# Substitutions in a minibinder against a CRP/FNR family regulator

The target is a CRP/FNR family transcriptional regulator (anaerobic regulatory protein) from Alphaproteobacteria.

Target sequence: MSAPSRSPDLRAALAAAAPDWPDALREVVAANGSLLRRTDGQRMFSPGDACQGFVVMLSGVVRVEHMGATGRSVVLYRVGPGDTCVMTTSCLVTGGAYRAWGYAEGDIEALALSPATFQRLLAENEPFRSMALGVFATRIRELVEVIDELLLHRVDLRLAAWLAEAGPEVAATHQAIAGELGTAREVVSRILKEFERRGWIALARGAVAVRDAAALRGFAAQR

Starting binder sequence: DDEEFEEIAEYIDELVYKLKKLDISYEDLKKLKELEKKFKKNPSFETLEEVFNYMQELFEKYR

Here is the predicted structure of the unmutated complex.
Amino acid sequence: MSAPSRSPDLRAALAAAAPDWPDALREVVAANGSLLRRTDGQRMFSPGDACQGFVVMLSGVVRVEHMGATGRSVVLYRVGPGDTCVMTTSCLVTGGAYRAWGYAEGDIEALALSPATFQRLLAENEPFRSMALGVFATRIRELVEVIDELLLHRVDLRLAAWLAEAGPEVAATHQAIAGELGTAREVVSRILKEFERRGWIALARGAVAVRDAAALRGFAAQR
Amino acid sequence: DDEEFEEIAEYIDELVYKLKKLDISYEDLKKLKELEKKFKKNPSFETLEEVFNYMQELFEKYR
């Protein structure tokens, strides 16, 4: 009776999912890992769960979520094939617990390493250690991009800049201005009232008079 | 290793700069800069994980 076949599919799957990894890294991870499967919607981890192991996605997606202040879930990020989860890497480094929920989107396959194997490879294998550092670097770069998108969509800064360029007299309704900025009329109306309170503009029916363009430009140049 | 930690420190500098534009409190910023300084003084997975988790916490608080 021959020994059971071991994971030739894991090496092939890892090569397909992570083609840009060094060969040595793929080899050591495939040799030490086991296959993990989950079905669509299945929970991978919850806050407070002890960290179960290091995971490299082979197929499918994991959606990582946090509970927002209103009690509604908020998606932090998604992990796809060839990627590893920063939440898992962070908790393994310190032996802590997960800080978010993870859910399968579609059926997934992943390669899992035990916590003990992760720590050994982190200590002994330079390509593995570099990969682990890269997980943090990648997430930090993603956070910078999200913050840039948030700052780009700050309506009050954009309205101030728009008024400073369009003035000194702007013949437009609040609805028309909202259309220019891609926002709701109520949002524009609230911000214009605040600018009027500050003395930067004066409001009239169907018009906005710019009283202090320098203040508007200064406000728009803030962060 | 040392070059990789230095590269990560540059990304953390950029993130700190951008977080300041989200009007984070001075107390939150002070703690973040203390953890960043600790990481830069003694680069390791432990000090990196400390500053990273705090950055993630602040991002979630202010997003």
């Amino acid at each position: 009776m021959s020994a059971p076949s071991r994971s030739p599919d894991l090496r092939a799957a890892l090569a397909a999912a992570a083609p840009d990894w060094p060969d040595a890294l793929r080899e050591v991870v495939a040799a030490n890992g086991s296959l993990l499967r989950r079905t669509d919607g299945q929970r991978m981890f919850s806050p407070g769960d002890a960290c179960q192991g290091f995971v490299v996605m082979l197929s499918g997606v994991v959606r990582v979520e946090h509970m927002g202040a209103t009690g509604r879930s908020v998606v932090l990020y998604r992990v796809g094939p060839g990627d590893t989860c920063v939440m898992t890497t962070s908790c393994l480094v310190t032996g802590g617990a997960y800080r978010a929920w993870g859910y399968a989107e579609g059926d997934i396959e992943a390669l899992a390493l035990s916590p003990a194997t992760f720590q050994r490879l982190l200590a002994e294998n330079e390509p593995f250690r570099s990969m682990a550092l890269g997980v943090f670097a990648t997430r930090i770069r993603e956070l910078v991009e999200v913050i840039d998108e948030l700052l780009l969509h700050r309506v009050d800064l954009r309205l101030a800049a728009w008024l400073a360029e369009a003035g000194p007299e702007v013949a437009a309704t609040h609805q028309a201005i909202a259309g220019e900025l891609g926002t709701a009329r109520e949002v524009v109306s609230r911000i214009l009232k605040e600018f009027e309170r500050r003395g930067w503009i004066a409001l009239a029916r169907g018009a906005v008079a710019v009283r202090d363009a320098a203040a508007l430009r200064g406000f728009a140049a803030q962060r | 290793d040392d070059e990789e930690f230095e590269e990560i420190a540059e990304y953390i500098d950029e993130l700190v700069y951008k977080l300041k534009k989200l009007d984070i409190s001075y107390e939150d910023l002070k703690k973040l800069k203390e953890l960043e300084k600790k990481f830069k003084k003694n680069p390791s997975f432990e000090t990196l994980e400390e500053v990273f988790n705090y950055m993630q916490e602040l991002f979630e608080k202010y997003r």

All structures and effects on binding are computed, so they are plausible estimates rather than measurements.

## I12L, F45L and F59R

The starting binder is the first template. Its Ile12, in helix 1, touches target Ile140. In helix 3, its Phe45 sits among target residues including Val93, Leu122, Leu133 and Phe136, and its Phe59 meets target Leu143, Val146 and Ile147. The predicted effect of substituting all three is strongly negative. No reliable complex emerges. Placing a charge against a nonpolar patch may contribute, but the substitutions cannot be separated.

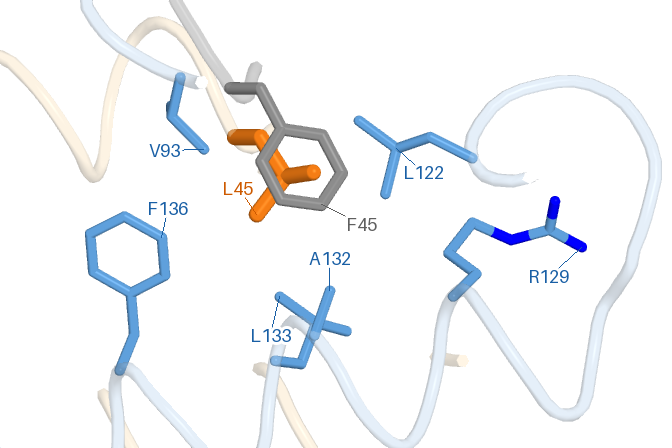
F45L, with the old side chain gray, the new one orange, and target residues including Val93, Leu133 and Phe136 blue. Each close-up shows one of several predicted models, with close polar atoms joined by dashes; the text goes by what most predictions agree on, which may be fewer bonds.

## L15I and E60G

Binder Leu15, in helix 1, contacts target Leu143 and Val144, while Glu60, in helix 3, touches target Leu76. Predicted affinity is essentially unchanged, and the template stays. Ile15 retains only Val144, and Gly60 forms a backbone hydrogen bond with target Gly68. Elsewhere, the binder gains a salt bridge to target Arg99 and loses a hydrogen bond to target Arg139, so gains and losses may cancel.

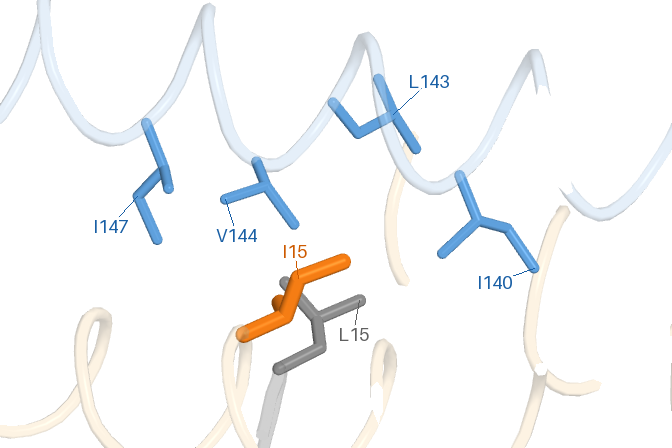
L15I beside target Ile140, Leu143, Val144 and Ile147.

## L15A

This candidate shortens the same leucine, which lies against target Leu143 and Val144, to alanine. Predicted affinity increases, making this the template. Ala15 only grazes target Val144 and Ile147, so added contact does not explain the gain. A smaller side chain that still favors a helix may let its neighbors settle better.

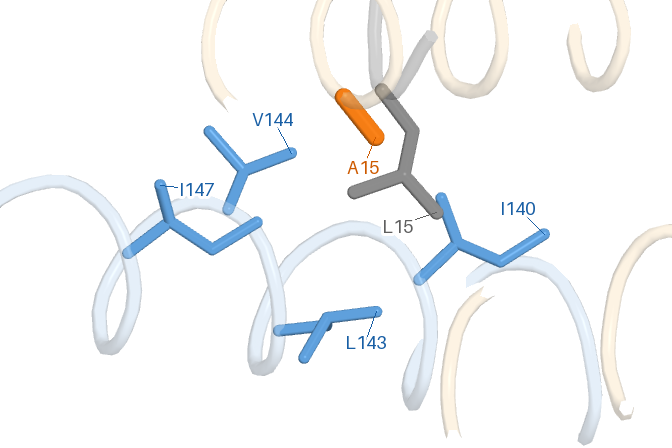
L15A beside target Ile140, Leu143, Val144 and Ile147.

## F59Y

Binder Phe59, now touching target Leu143, Val146, Ile147 and Leu150, gains a hydroxyl. The substitution is computed to be unfavorable and is dropped. Tyr59 keeps the same partners, which leaves the decline unexplained locally. Elsewhere, binder Glu14 approaches the like-charged target Asp148, and binder Asn53 loses target Arg99.

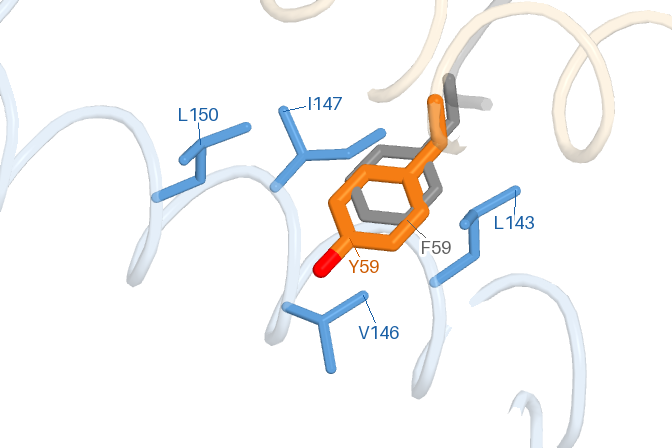
F59Y against target Leu143, Val146, Ile147 and Leu150.

## N53L

Leucine replaces binder Asn53, a helix 3 residue that hydrogen-bonds to target Ser90 and touches Arg99. Predicted affinity decreases sharply, so asparagine stays. Leu53 contacts target Met87 and Arg99 but cannot make the hydrogen bond, suggesting that this site suits a polar side chain.

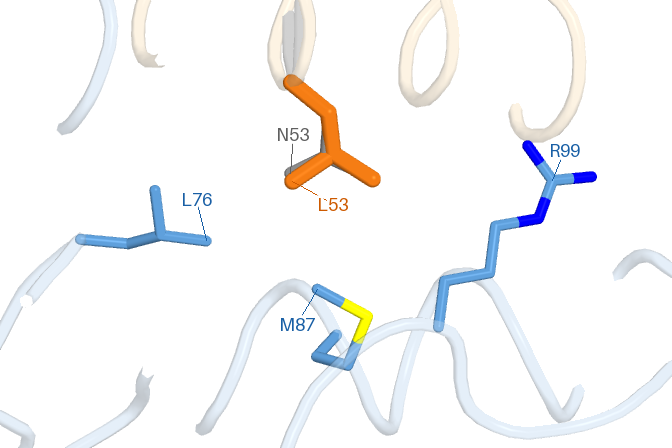
N53L near target Leu76, Met87 and Arg99, with the old binder overlaid on the new pose.

## E4Q

Binder Glu4, early in helix 1, hydrogen-bonds to target Ser130 and touches Leu133. Exchanging it for glutamine has a neutral predicted effect, and the template stands. Gln4 keeps these contacts and adds a hydrogen bond to the Ser130 backbone, which may merely replace one with water.

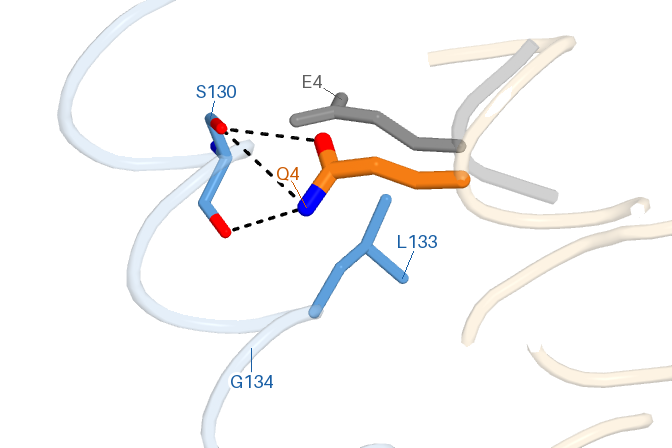
E4Q near target Ser130, Leu133 and Gly134.

## L19F

Binder Leu19, in helix 1, rests on target Ile147. With phenylalanine there, predicted affinity hardly moves, and leucine is retained. The larger ring reaches no new partner, which may be why it adds nothing.

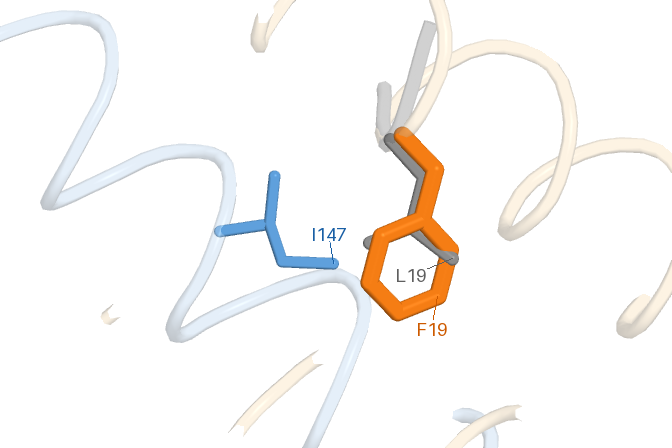
L19F against target Ile147.

## E4Q and E60V

This candidate removes the charges of binder Glu4, beside target Ser130 and Leu133, and binder Glu60, now against target His66. The predicted effect is positive, and both substitutions enter the template. Gln4 again bonds to the Ser130 backbone, Val60 keeps His66, and binder Glu49 and Glu57 gain salt bridges to target Arg99. Since E4Q alone is neutral, the gain probably comes from E60V or the pairing.

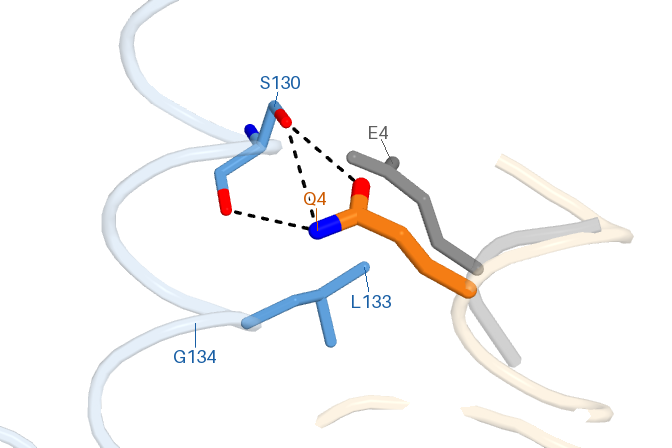
E4Q near target Ser130, Leu133 and Gly134.

## K18L

Binder Lys18, in helix 1, lies along target Val144 and Ile147 and forms a salt bridge with Asp148. Leucine here is computed to be neutral and is not adopted. It keeps these neighbors and reaches target Leu151, perhaps offsetting the lost bridge with nonpolar contact.

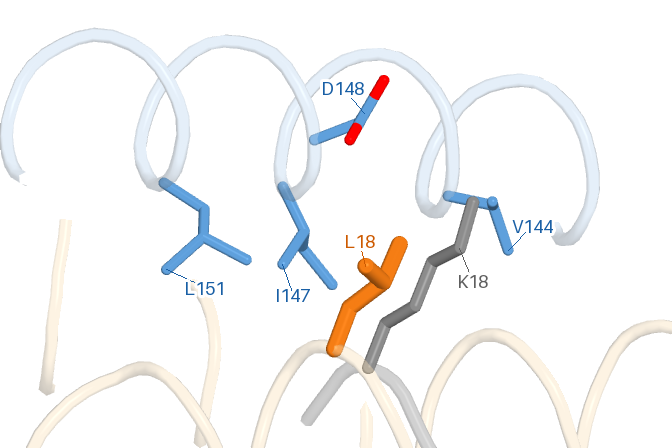
K18L among target Val144, Ile147, Asp148 and Leu151.

## I12V and F59Y

Binder Ile12 touches target Ile140, and binder Phe59 covers the target patch from Leu143 to Leu150. Substituting both leaves predicted affinity about level and the template unchanged. Val12 only brushes Ile140, Tyr59 loses target Ile147, and binder Glu57 loses its salt bridge. The contacts do not explain why these losses are tolerated.

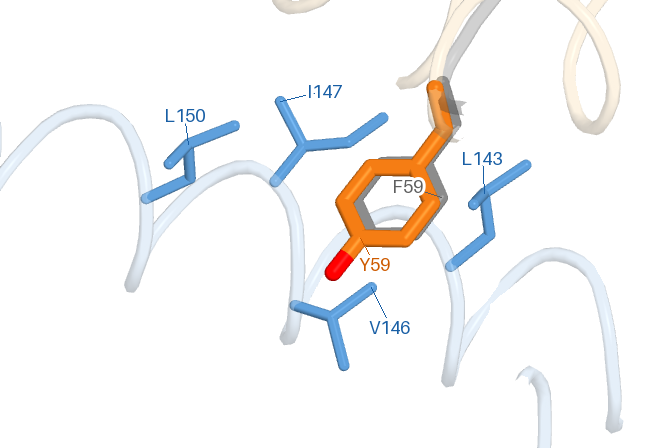
F59Y beside target Leu143, Val146, Ile147 and Leu150.

## V51W

Tryptophan replaces binder Val51, a helix 3 residue with no consistent target partner. The predicted effect is negligible, so valine stays. Trp51 reaches target Ile140 while binder Ile12 and Met55 lose it, suggesting that the ring simply displaces existing contacts.

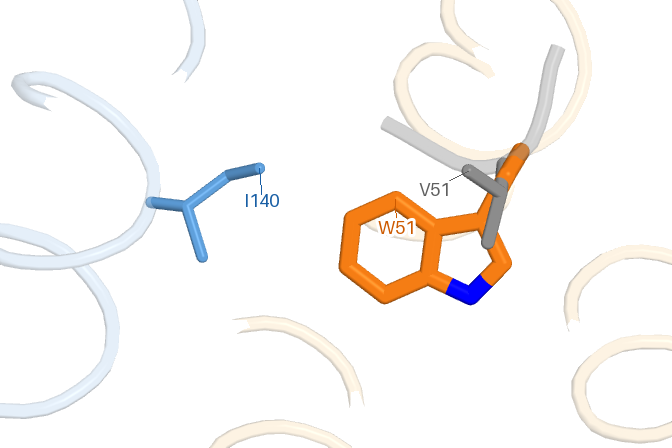
V51W beside target Ile140.

## L48Y, F59E and V60R

In helix 3, binder Leu48 touches target Phe136, Phe59 covers the target's Leu143 patch, and Val60 meets target His66. Together the substitutions are computed to be unfavorable, and none is kept. Tyr48 hydrogen-bonds to the target backbone at Phe136 and Ile140, but Glu59 loses target Leu143 and Leu150, and Arg60 has no stable partner. Binder Phe52 also loses target Val86 and Phe136. Reduced nonpolar contact plausibly outweighs the new bonds.

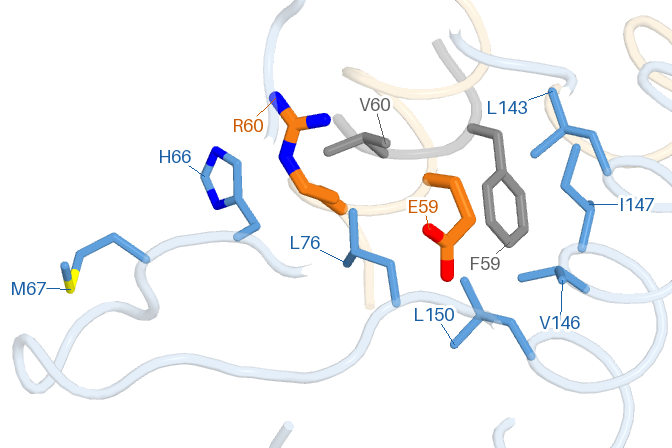
F59E and V60R with target residues including His66, Leu143, Val146 and Ile147.

## K18F, L19I and R63P

Binder Lys18 pairs with target Asp148, Leu19 touches target Ile147, and the binder's terminal Arg63 contacts target Val74. With all three substituted, predicted affinity decreases steeply, and the template is retained. The binder cannot be placed with confidence, so no contacts are available to explain the loss.

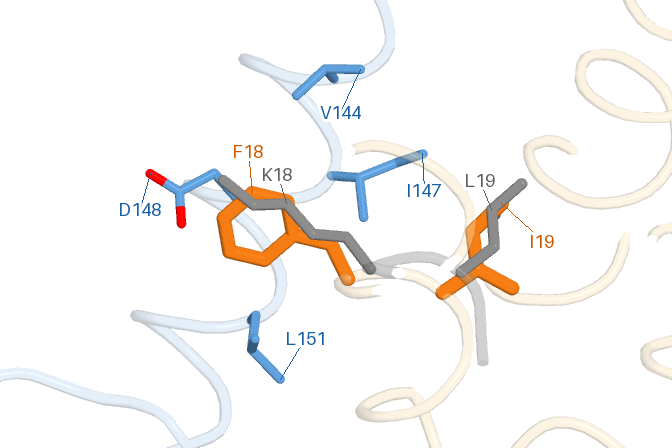
K18F and L19I with target Val144, Ile147, Asp148 and Leu151.

## Y11E, A15G and L48S

Binder Tyr11, in helix 1, spans target Ala137, Ile140 and Arg141. Binder Ala15 skims target Val144 and Ile147, and binder Leu48 meets target Phe136. This candidate has a strongly negative predicted effect and is discarded. Glu11 forms a salt bridge with Arg141 but loses Ala137, while Gly15 and Ser48 scarcely reach the target. Lost nonpolar surface and glycine's tendency to loosen helices may both contribute.

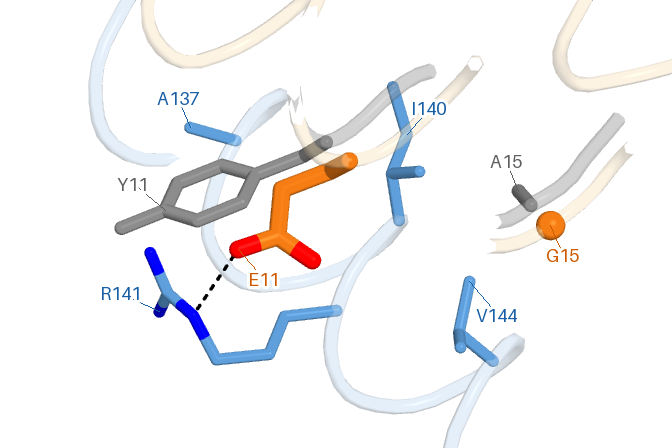
Y11E and A15G near target Ala137, Ile140, Arg141 and Val144.

## Y11L, E49A and F59Y

Binder Tyr11 contacts target Ala137, Ile140 and Arg141, and binder Phe59 covers the target's Leu143 patch. Binder Glu49, in helix 3, hydrogen-bonds to target Ser90, touches Thr94 and pairs with Arg99. The combination is computed to be favorable and becomes the template. Leu11 and Tyr59 keep their predecessors' partners, Ala49 touches target Ser90 and Phe136, and binder Asp1 gains a salt bridge to target Arg129. F59Y alone is unfavorable on an earlier template, so the other substitutions may supply the gain, though neither is isolated.

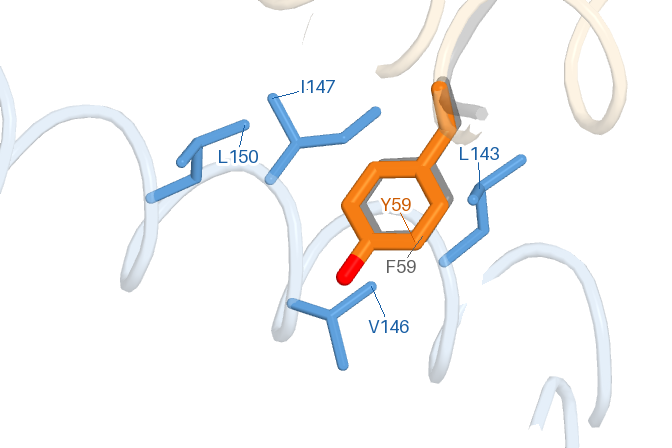
F59Y against target Leu143, Val146, Ile147 and Leu150.

## I8F

Phenylalanine replaces binder Ile8, which contacts target Leu133 and Ala137 from helix 1. Predicted affinity decreases, and isoleucine stays. Phe8 additionally reaches target Phe136 and Ile140, but binder Asp1 loses its salt bridge and Gln4 its bond to the target backbone. The bulkier ring may shift the start of the helix.

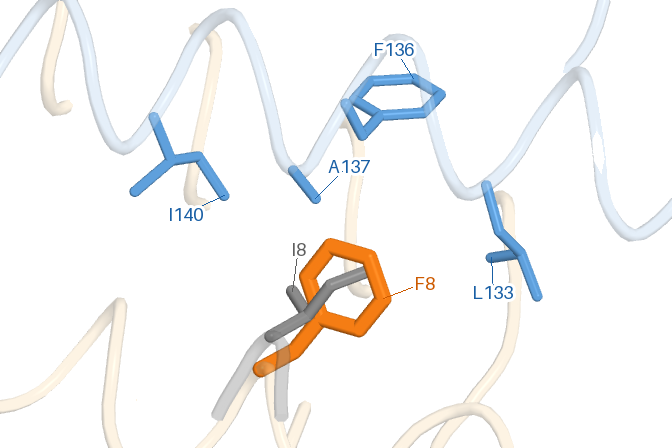
I8F among target Leu133, Phe136, Ala137 and Ile140.

## The design with E4Q, Y11L, L15A, E49A, F59Y and V60 in place of Glu60

The best design carries E4Q, Y11L, L15A, E49A, F59Y and E60V. It is computed to be far more favorable than the starting binder, with a confidently modelled interface.

Final binder sequence: DDEQFEEIAELIDEAVYKLKKLDISYEDLKKLKELEKKFKKNPSFETLAEVFNYMQELYVKYR

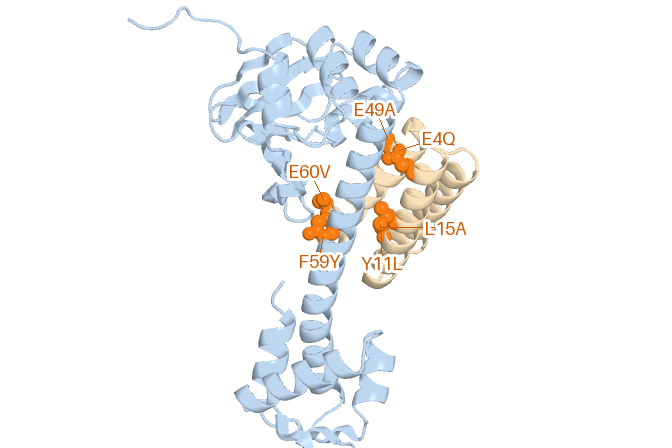
The final complex, with the target pale blue, the binder pale orange and the substituted side chains as orange spheres.

The predictions favor a largely nonpolar binder face along the target helix from Leu133 to Leu151. Binder helix 1 supplies aliphatic side chains at positions 8, 11, 12, 19 and 22, with a small alanine at 15. Helix 3 supplies Leu48, Met55 and aromatic rings at 45, 52 and 59, with Ala49 and Val60 favored in combinations. Around this face, binder Gln4 meets target Ser130, binder Asn53 and Glu57 meet target Arg99, and binder position 18 accepts lysine or leucine.

The predictions argue against leucine at 53 and phenylalanine at 8. Less certainly, because they appear only in combinations, a charge at 59, glycine at 15 and hydroxyl-bearing residues at 48 are also disfavored. Larger rings at 19 and 51 bring no predicted benefit, suggesting that fit matters more than bulk.